# Building a minibinder around a tryptophan

A tryptophan sits among the helices of our target site, with leucines and arginines for neighbors. The target is an ANR family transcriptional regulator from Serratia, possibly just one domain of it, and the binder is a helical protein of 94 residues. Every structure and outcome here is a computed prediction, and none comes from an experiment.

Here is the target: MWKRAGEEKNDGGHWPELHVMSTPGERLRATLQQAAALERAGCFDDAANYWLAGLELARHGNEQHWCEVRALLCQKRSAEPRR

Here is the starting binder: SPKEMAAGLRKELARLHAEALALLEKKAGEMSPERAARLRDTINDFHEAFASLLNHIEKSGDDETDDPDVQDFLELLAEDMRATFKTIKDRINQ

Modelled complex:
Amino acid sequence: MWKRAGEEKNDGGHWPELHVMSTPGERLRATLQQAAALERAGCFDDAANYWLAGLELARHGNEQHWCEVRALLCQKRSAEPRR
Amino acid sequence: SPKEMAAGLRKELARLHAEALALLEKKAGEMSPERAARLRDTINDFHEAFASLLNHIEKSGDDETDDPDVQDFLELLAEDMRATFKTIKDRINQ
Repeated sequence: MWKRAGEEKNDGGHWPELHVMSTPGERLRATLQQAAALERAGCFDDAANYWLAGLELARHGNEQHWCEVRALLCQKRSAEPRR
Repeated sequence: SPKEMAAGLRKELARLHAEALALLEKKAGEMSPERAARLRDTINDFHEAFASLLNHIEKSGDDETDDPDVQDFLELLAEDMRATFKTIKDRINQ
């Protein structure tokens, strides 16, 4: 369980937790890369979930559109190859 | 610029699309008709998805030339587009 001992300091220069925190852009990139890797591996249900997670992280319309389209394609492929 | 990058990606998309279709045509006699139809649908679905995204970018592109996040996104898109069509070609050769 994580302790909160250093949180009472009022100066915003506390970066001792950089290893457990990532920027929104880094989280988005990692999420999309994982989605694409799962898709390449044929894990379409998992890939669709990662594309939808990317949709939640995306801040711009182009990124949102991208994640939405790729999630739909993964869902389509998941339904077809099982037959 | 985002517009110039998008135009370059559109040319590359056309090339990748044509290469994938040509490869599928070459290999179609070695696979079931159902598999060939699924691969053709996949090739065309991704072509339409990437084309739609590039159109979406072009509609907003003149206003966002200074945004480094837009540049980073376009580079990620280019890498993903290339990897996607490589995976498709690998599936065709499978």

That tryptophan is the target's Trp66, and the binder meets it with helices 2 and 3. Each trial makes one edit to the template, meaning the best binder so far, and is judged against it.

## 1. Aspartate 80 to tryptophan

Changing aspartate 80 to tryptophan, in helix 3, is predicted to be very harmful. The aspartate rests against the target's Trp66 and forms a salt bridge with its Arg70. With tryptophan there, the binder cannot be placed reliably, so we have no new contacts to read. Lost charge and added bulk are both plausible causes.

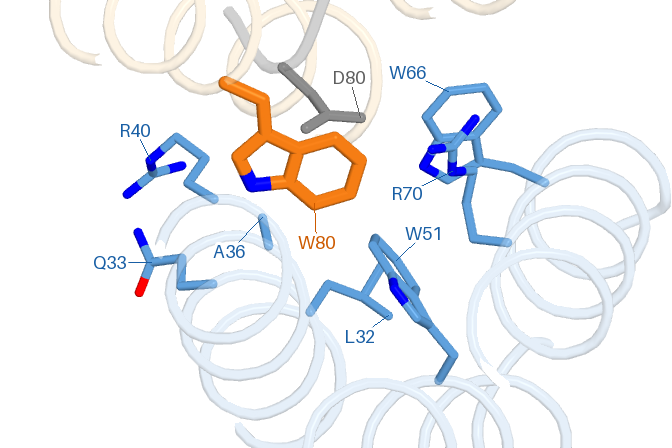
Aspartate 80 (gray, the old side chain) to tryptophan (orange, the new), with target residues in blue, including Arg40, Trp66 and Arg70. Each close-up shows one of several predicted models, with close polar atoms joined by dashes; the text follows the consensus of the predictions, so the two can differ.

## 2. Aspartate 80 to phenylalanine

Aspartate 80 to phenylalanine is also predicted to be very harmful. Again no trustworthy arrangement of the complex emerges. This ring is smaller, but it cannot form the salt bridge to the target's Arg70 either, which suggests that an aromatic group is a poor trade for the acid.

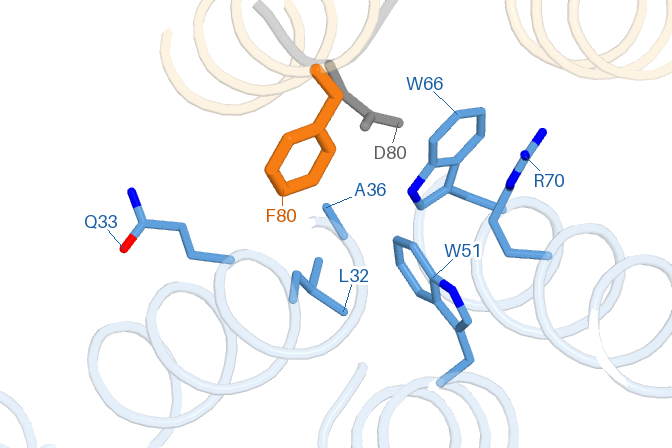
Aspartate 80 to phenylalanine, with target residues including Trp51, Trp66 and Arg70.

## 3. Phenylalanine 73 to tryptophan

Earlier in helix 3, phenylalanine 73 to tryptophan is predicted to be harmless, with no real change, so the template stays. Phenylalanine lies against the target's Asn62, Glu63 and Trp66. Tryptophan leaves Asn62, reaches the target's Leu28 and Leu32, and adds a hydrogen bond to Glu63. There seems to be room for a larger ring, but notice that the added contacts bring no advantage.

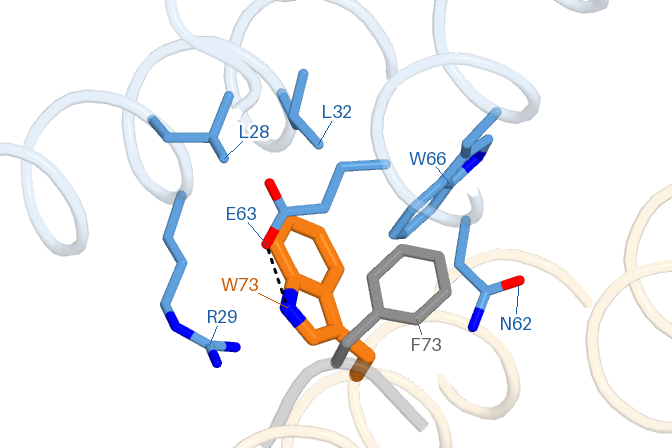
Phenylalanine 73 to tryptophan, with target residues including Leu28, Leu32, Glu63 and Trp66.

## 4. Leucine 77 to isoleucine

Leucine 77 to isoleucine, in helix 3, is predicted to be helpful, and it enters the template. Both side chains touch the target's Trp66. Around them, the binder's Ala49 gains contact with that ring while its Asp80 loses it. Isoleucine branches closer to the backbone, and that shape may seat the tryptophan better between the binder's helices.

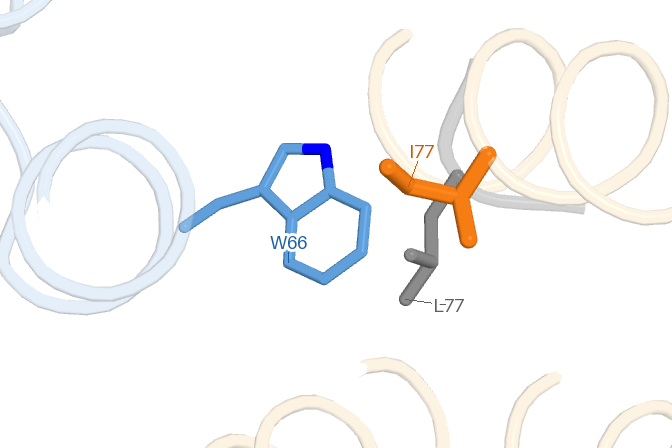
Leucine 77 to isoleucine, beside the target's Trp66.

## 5. Aspartate 72 to glutamate

We change aspartate 72 to glutamate, and the prediction is a harmless edit that leaves the template as it is. On helix 3, the aspartate only grazes the target's Arg29, while the longer glutamate forms a salt bridge with it. Water competes well for such charges, which may be why the pairing adds so little.

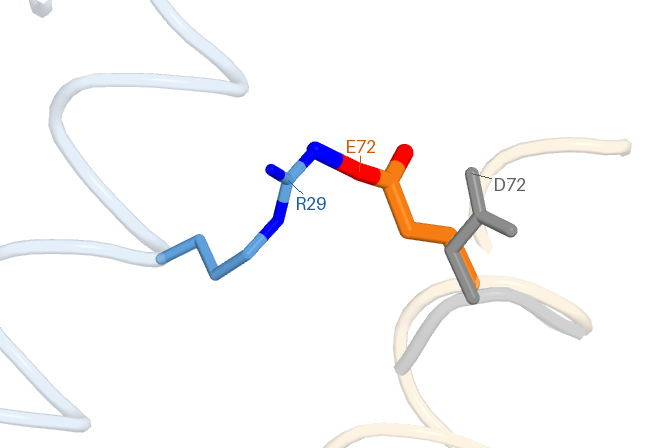
Aspartate 72 to glutamate, beside the target's Arg29.

## 6. Isoleucine 57 to lysine

Over in helix 2, isoleucine 57 to lysine is predicted to be harmful. Isoleucine leans on the target's Asn62, whereas lysine finds no lasting partner. The binder's Ser60 loses its hydrogen bond to Asn62, and at the target's Trp66, binder residues Ala49 and Phe50 give way to Leu76 and Asp80. A long, charged side chain here may shift how the whole binder sits.

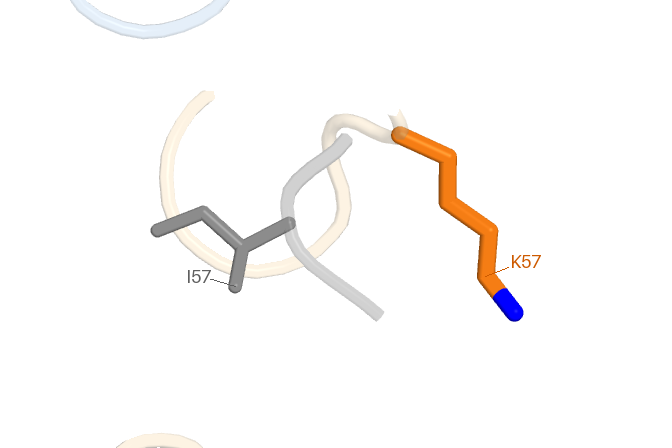
Isoleucine 57 to lysine, with the old binder laid onto the new pose and no target residue near enough to draw.

## 7. Phenylalanine 73 to histidine

For phenylalanine 73 to histidine, the predicted effect is harmful. Where phenylalanine covers the target's Asn62, Glu63 and Trp66, histidine keeps only Glu63. The binder's Ala49 and Phe50 also come away from Trp66, while its Asp80 moves against it. Since tryptophan is tolerated here, the position probably needs a large, mostly nonpolar ring.

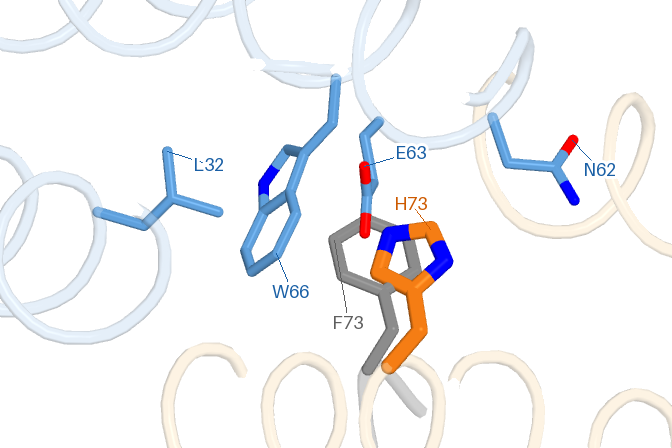
Phenylalanine 73 to histidine, with the target's Leu32, Asn62, Glu63 and Trp66.

## 8. Aspartate 80 to glutamate

Aspartate 80 to glutamate is predicted to be very harmful. In this template, the aspartate pairs with the target's Arg40 and Arg70. Glutamate holds only Arg40, and the binder's Leu76 slips off the target's Gln33. The charge is unchanged, so reach and geometry appear to matter too: one extra methylene seems enough to spoil the pairing with Arg70.

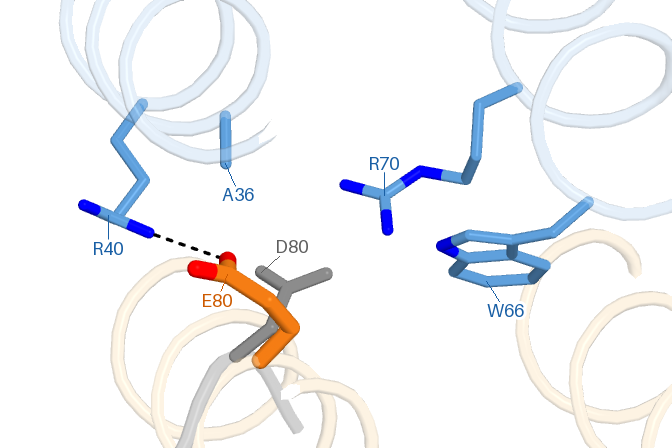
Aspartate 80 to glutamate, with the target's Ala36, Arg40, Trp66 and Arg70.

## 9. Aspartate 62 to alanine

In the binder's loop after helix 2, aspartate 62 to alanine is predicted to be helpful, and we carry it forward. The aspartate has no stable contact, and alanine merely brushes the target's Asn62. Farther away, the binder's Arg38 gains a hydrogen bond to the backbone of the target's Arg83. These contacts hardly explain the gain, though removing a charge may let the loop settle differently.

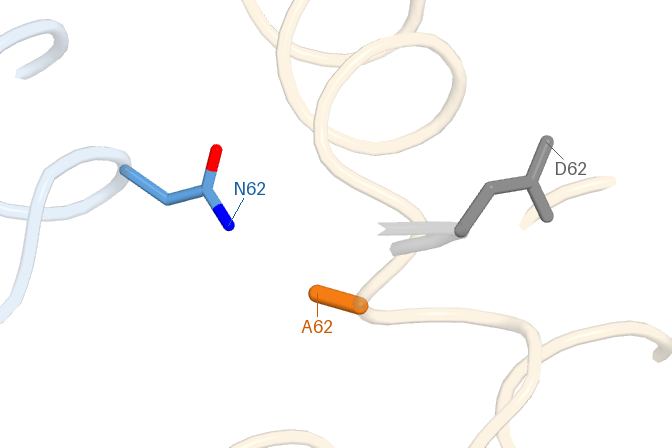
Aspartate 62 to alanine near the target's Asn62, with the old binder laid onto the new pose.

## 10. Aspartate 72 to tyrosine

Changing aspartate 72 to tyrosine is predicted to be harmful. The aspartate scarcely reaches the target's Arg29, while tyrosine both lies along it and hydrogen bonds to it. The contacts do not account for the loss. As with glutamate, engaging this arginine more closely fails to improve the design.

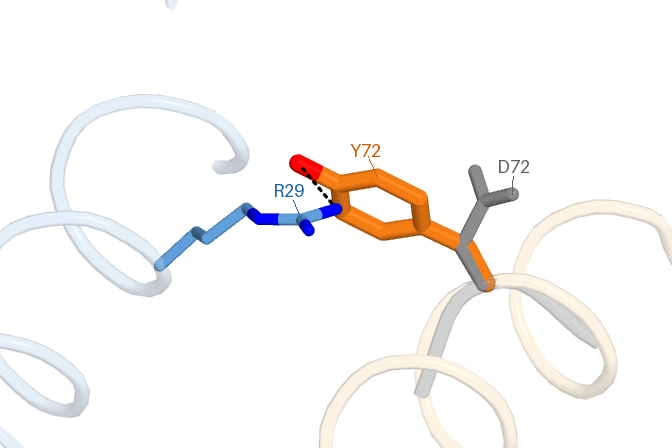
Aspartate 72 to tyrosine, beside the target's Arg29.

## 11. Phenylalanine 73 to histidine

Phenylalanine 73 to histidine returns, now on the template carrying Ala62, and is predicted to be very harmful. This time histidine keeps the target's Glu63 and Trp66 and loses Asn62. Once more, the binder's Ala49 and Phe50 leave Trp66 as its Asp80 meets it. Simply touching the tryptophan seems insufficient, perhaps because a small polar ring cannot support the surrounding packing.

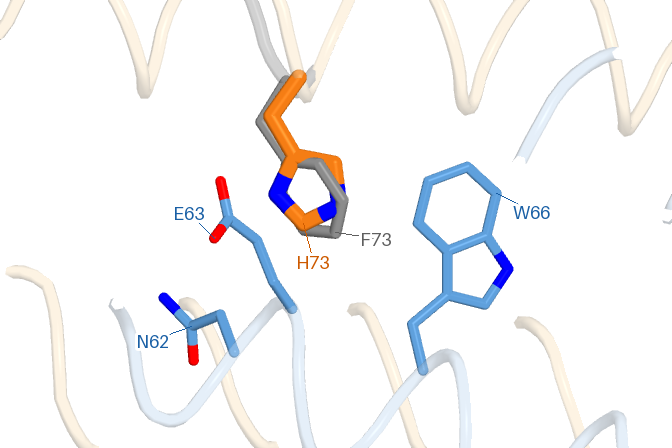
Phenylalanine 73 to histidine, with the target's Asn62, Glu63 and Trp66.

## 12. Phenylalanine 50 to valine

Phenylalanine 50 to valine, in helix 2, is predicted to be helpful and joins the template. Either residue contacts the target's Trp66, but the neighbors rearrange. The binder's Thr42 now meets the target's Arg77, its Phe46 moves from the target's Glu39 and Leu73 to Arg70, and its Ala49 moves from Trp66 to the target's Val69. The smaller side chain may let helix 2 lie more comfortably along the target.

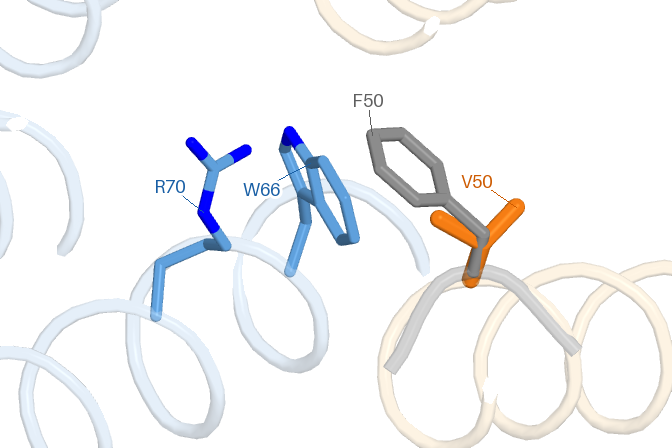
Phenylalanine 50 to valine, with the target's Trp66 and Arg70.

## 13. Isoleucine 57 to threonine

Isoleucine 57 to threonine comes out as harmless in the prediction, about level with the template, and is not kept. Contact with the target's Asn62 becomes marginal, and the binder's His56 and Ser60 lose their hydrogen bonds to it. Those bonds therefore look dispensable, and lysine's trouble at this position more likely comes from its charge or length.

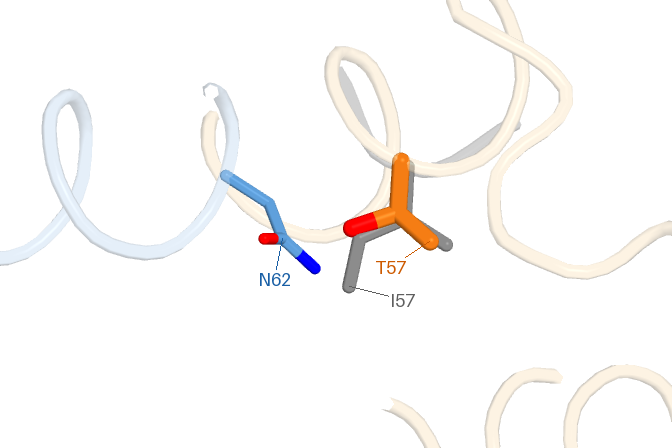
Isoleucine 57 to threonine, beside the target's Asn62.

## 14. Arginine 35 to tryptophan

Near the start of helix 2, arginine 35 to tryptophan is predicted to be harmless but no better, so arginine stays. It has no persistent contact, whereas tryptophan rests on the target's Arg83, and the binder's Arg38 gains a hydrogen bond to the backbone of the target's Pro81. This is the target's tail, which may be too mobile to reward extra contact.

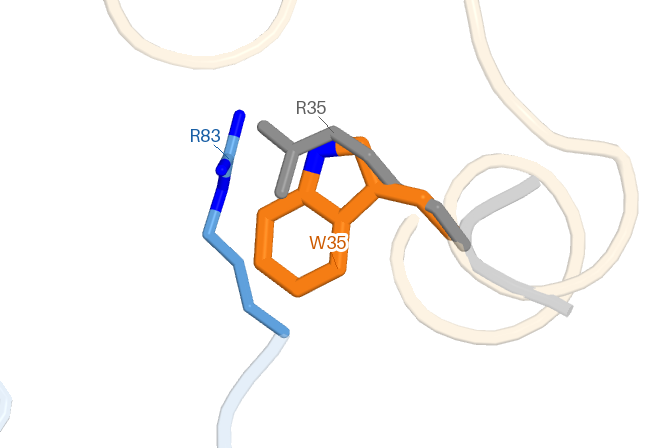
Arginine 35 to tryptophan, beside the target's Arg83.

## 15. Leucine 53 to tyrosine

Leucine 53 to tyrosine, in helix 2, is predicted to be harmless, and the template is unchanged. Tyrosine retains the target's Asn62 and Trp66 but lets go of His65. Elsewhere, the binder's Asp41 backbone and Asp45 engage the target's Arg77, and its Phe73 reaches the target's Leu32. Contacts with the target's Val69 and Gly61 disappear, as does the hydrogen bond from the binder's Ser60. Gains and losses may simply cancel.

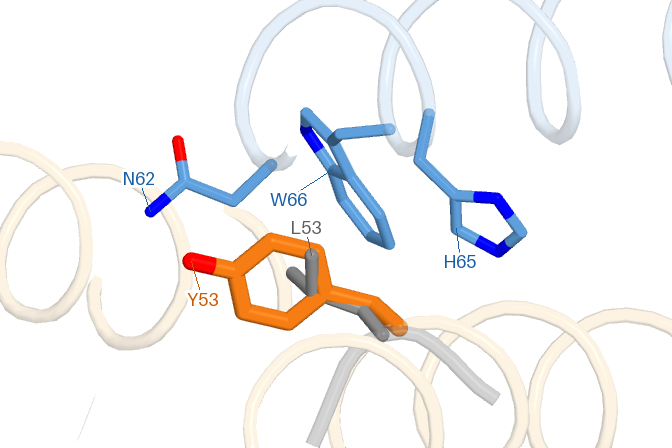
Leucine 53 to tyrosine, with the target's Asn62, His65 and Trp66.

## 16. Alanine 83 to leucine

With alanine 83 to leucine, in helix 3, the predicted effect is harmless, without a gain, and alanine remains. Both residues sit against the target's Arg40, while the binder's Arg38 stops packing against the target's Arg83. The extra nonpolar bulk finds no new partner, which may explain the even result.

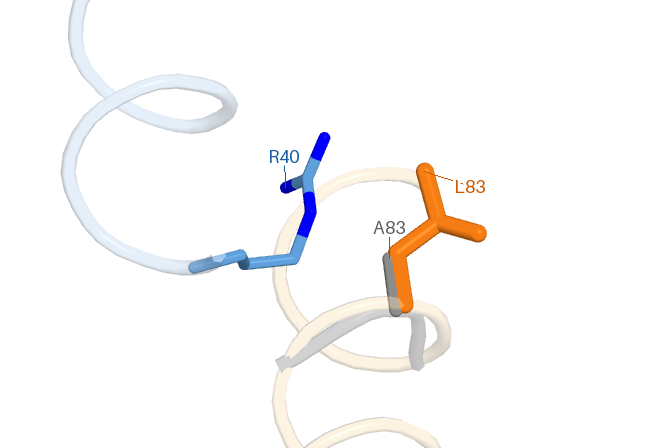
Alanine 83 to leucine, beside the target's Arg40.

## What this target wants

The best design overall carries leucine 77 to isoleucine, aspartate 62 to alanine and phenylalanine 50 to valine. It is predicted to be far better than the start, with a confidently modelled interface.

Here is its sequence: SPKEMAAGLRKELARLHAEALALLEKKAGEMSPERAARLRDTINDFHEAVASLLNHIEKSGADETDDPDVQDFLELIAEDMRATFKTIKDRINQ

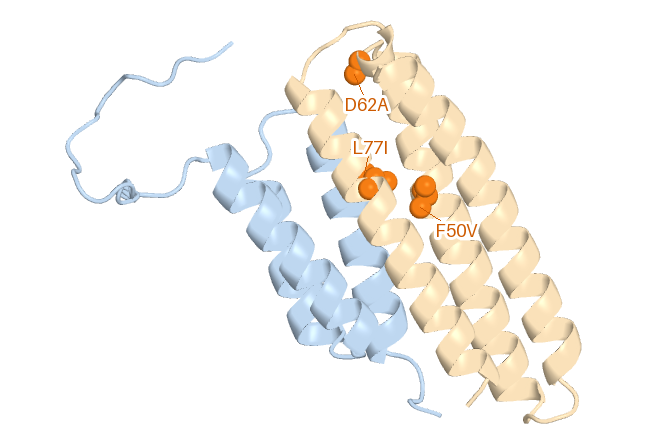
The final complex, with the target in pale blue, the binder in pale orange and side chains that differ from the start as orange spheres.

The predictions favor a nonpolar cradle for the target's Trp66, formed by the binder's Val50, Leu53, Phe73 and Ile77. They prefer side chains branched near the backbone at 50 and 77 and a large aromatic ring at 73, and they accept leucine or tyrosine at 53. Beside the cradle, they strongly favor aspartate at 80, paired with the target's Arg40 and Arg70. In the binder's loop, alanine does better than aspartate at 62.

Around this core, the binder's Asp45 pairs with the target's Lys76, its Ser52 and His56 meet the target's His65, and its Leu76 covers the target's Leu32, though no trial tests these positions.

The predictions argue against glutamate or a bulky ring at binder position 80, histidine at 73, lysine at 57 and tyrosine at 72. Added contact with the target's Arg29 or its tail earns nothing in the trials at 72 and 35. What they favor most consistently is a good fit around the tryptophan, with a short acid placed between the neighboring arginines.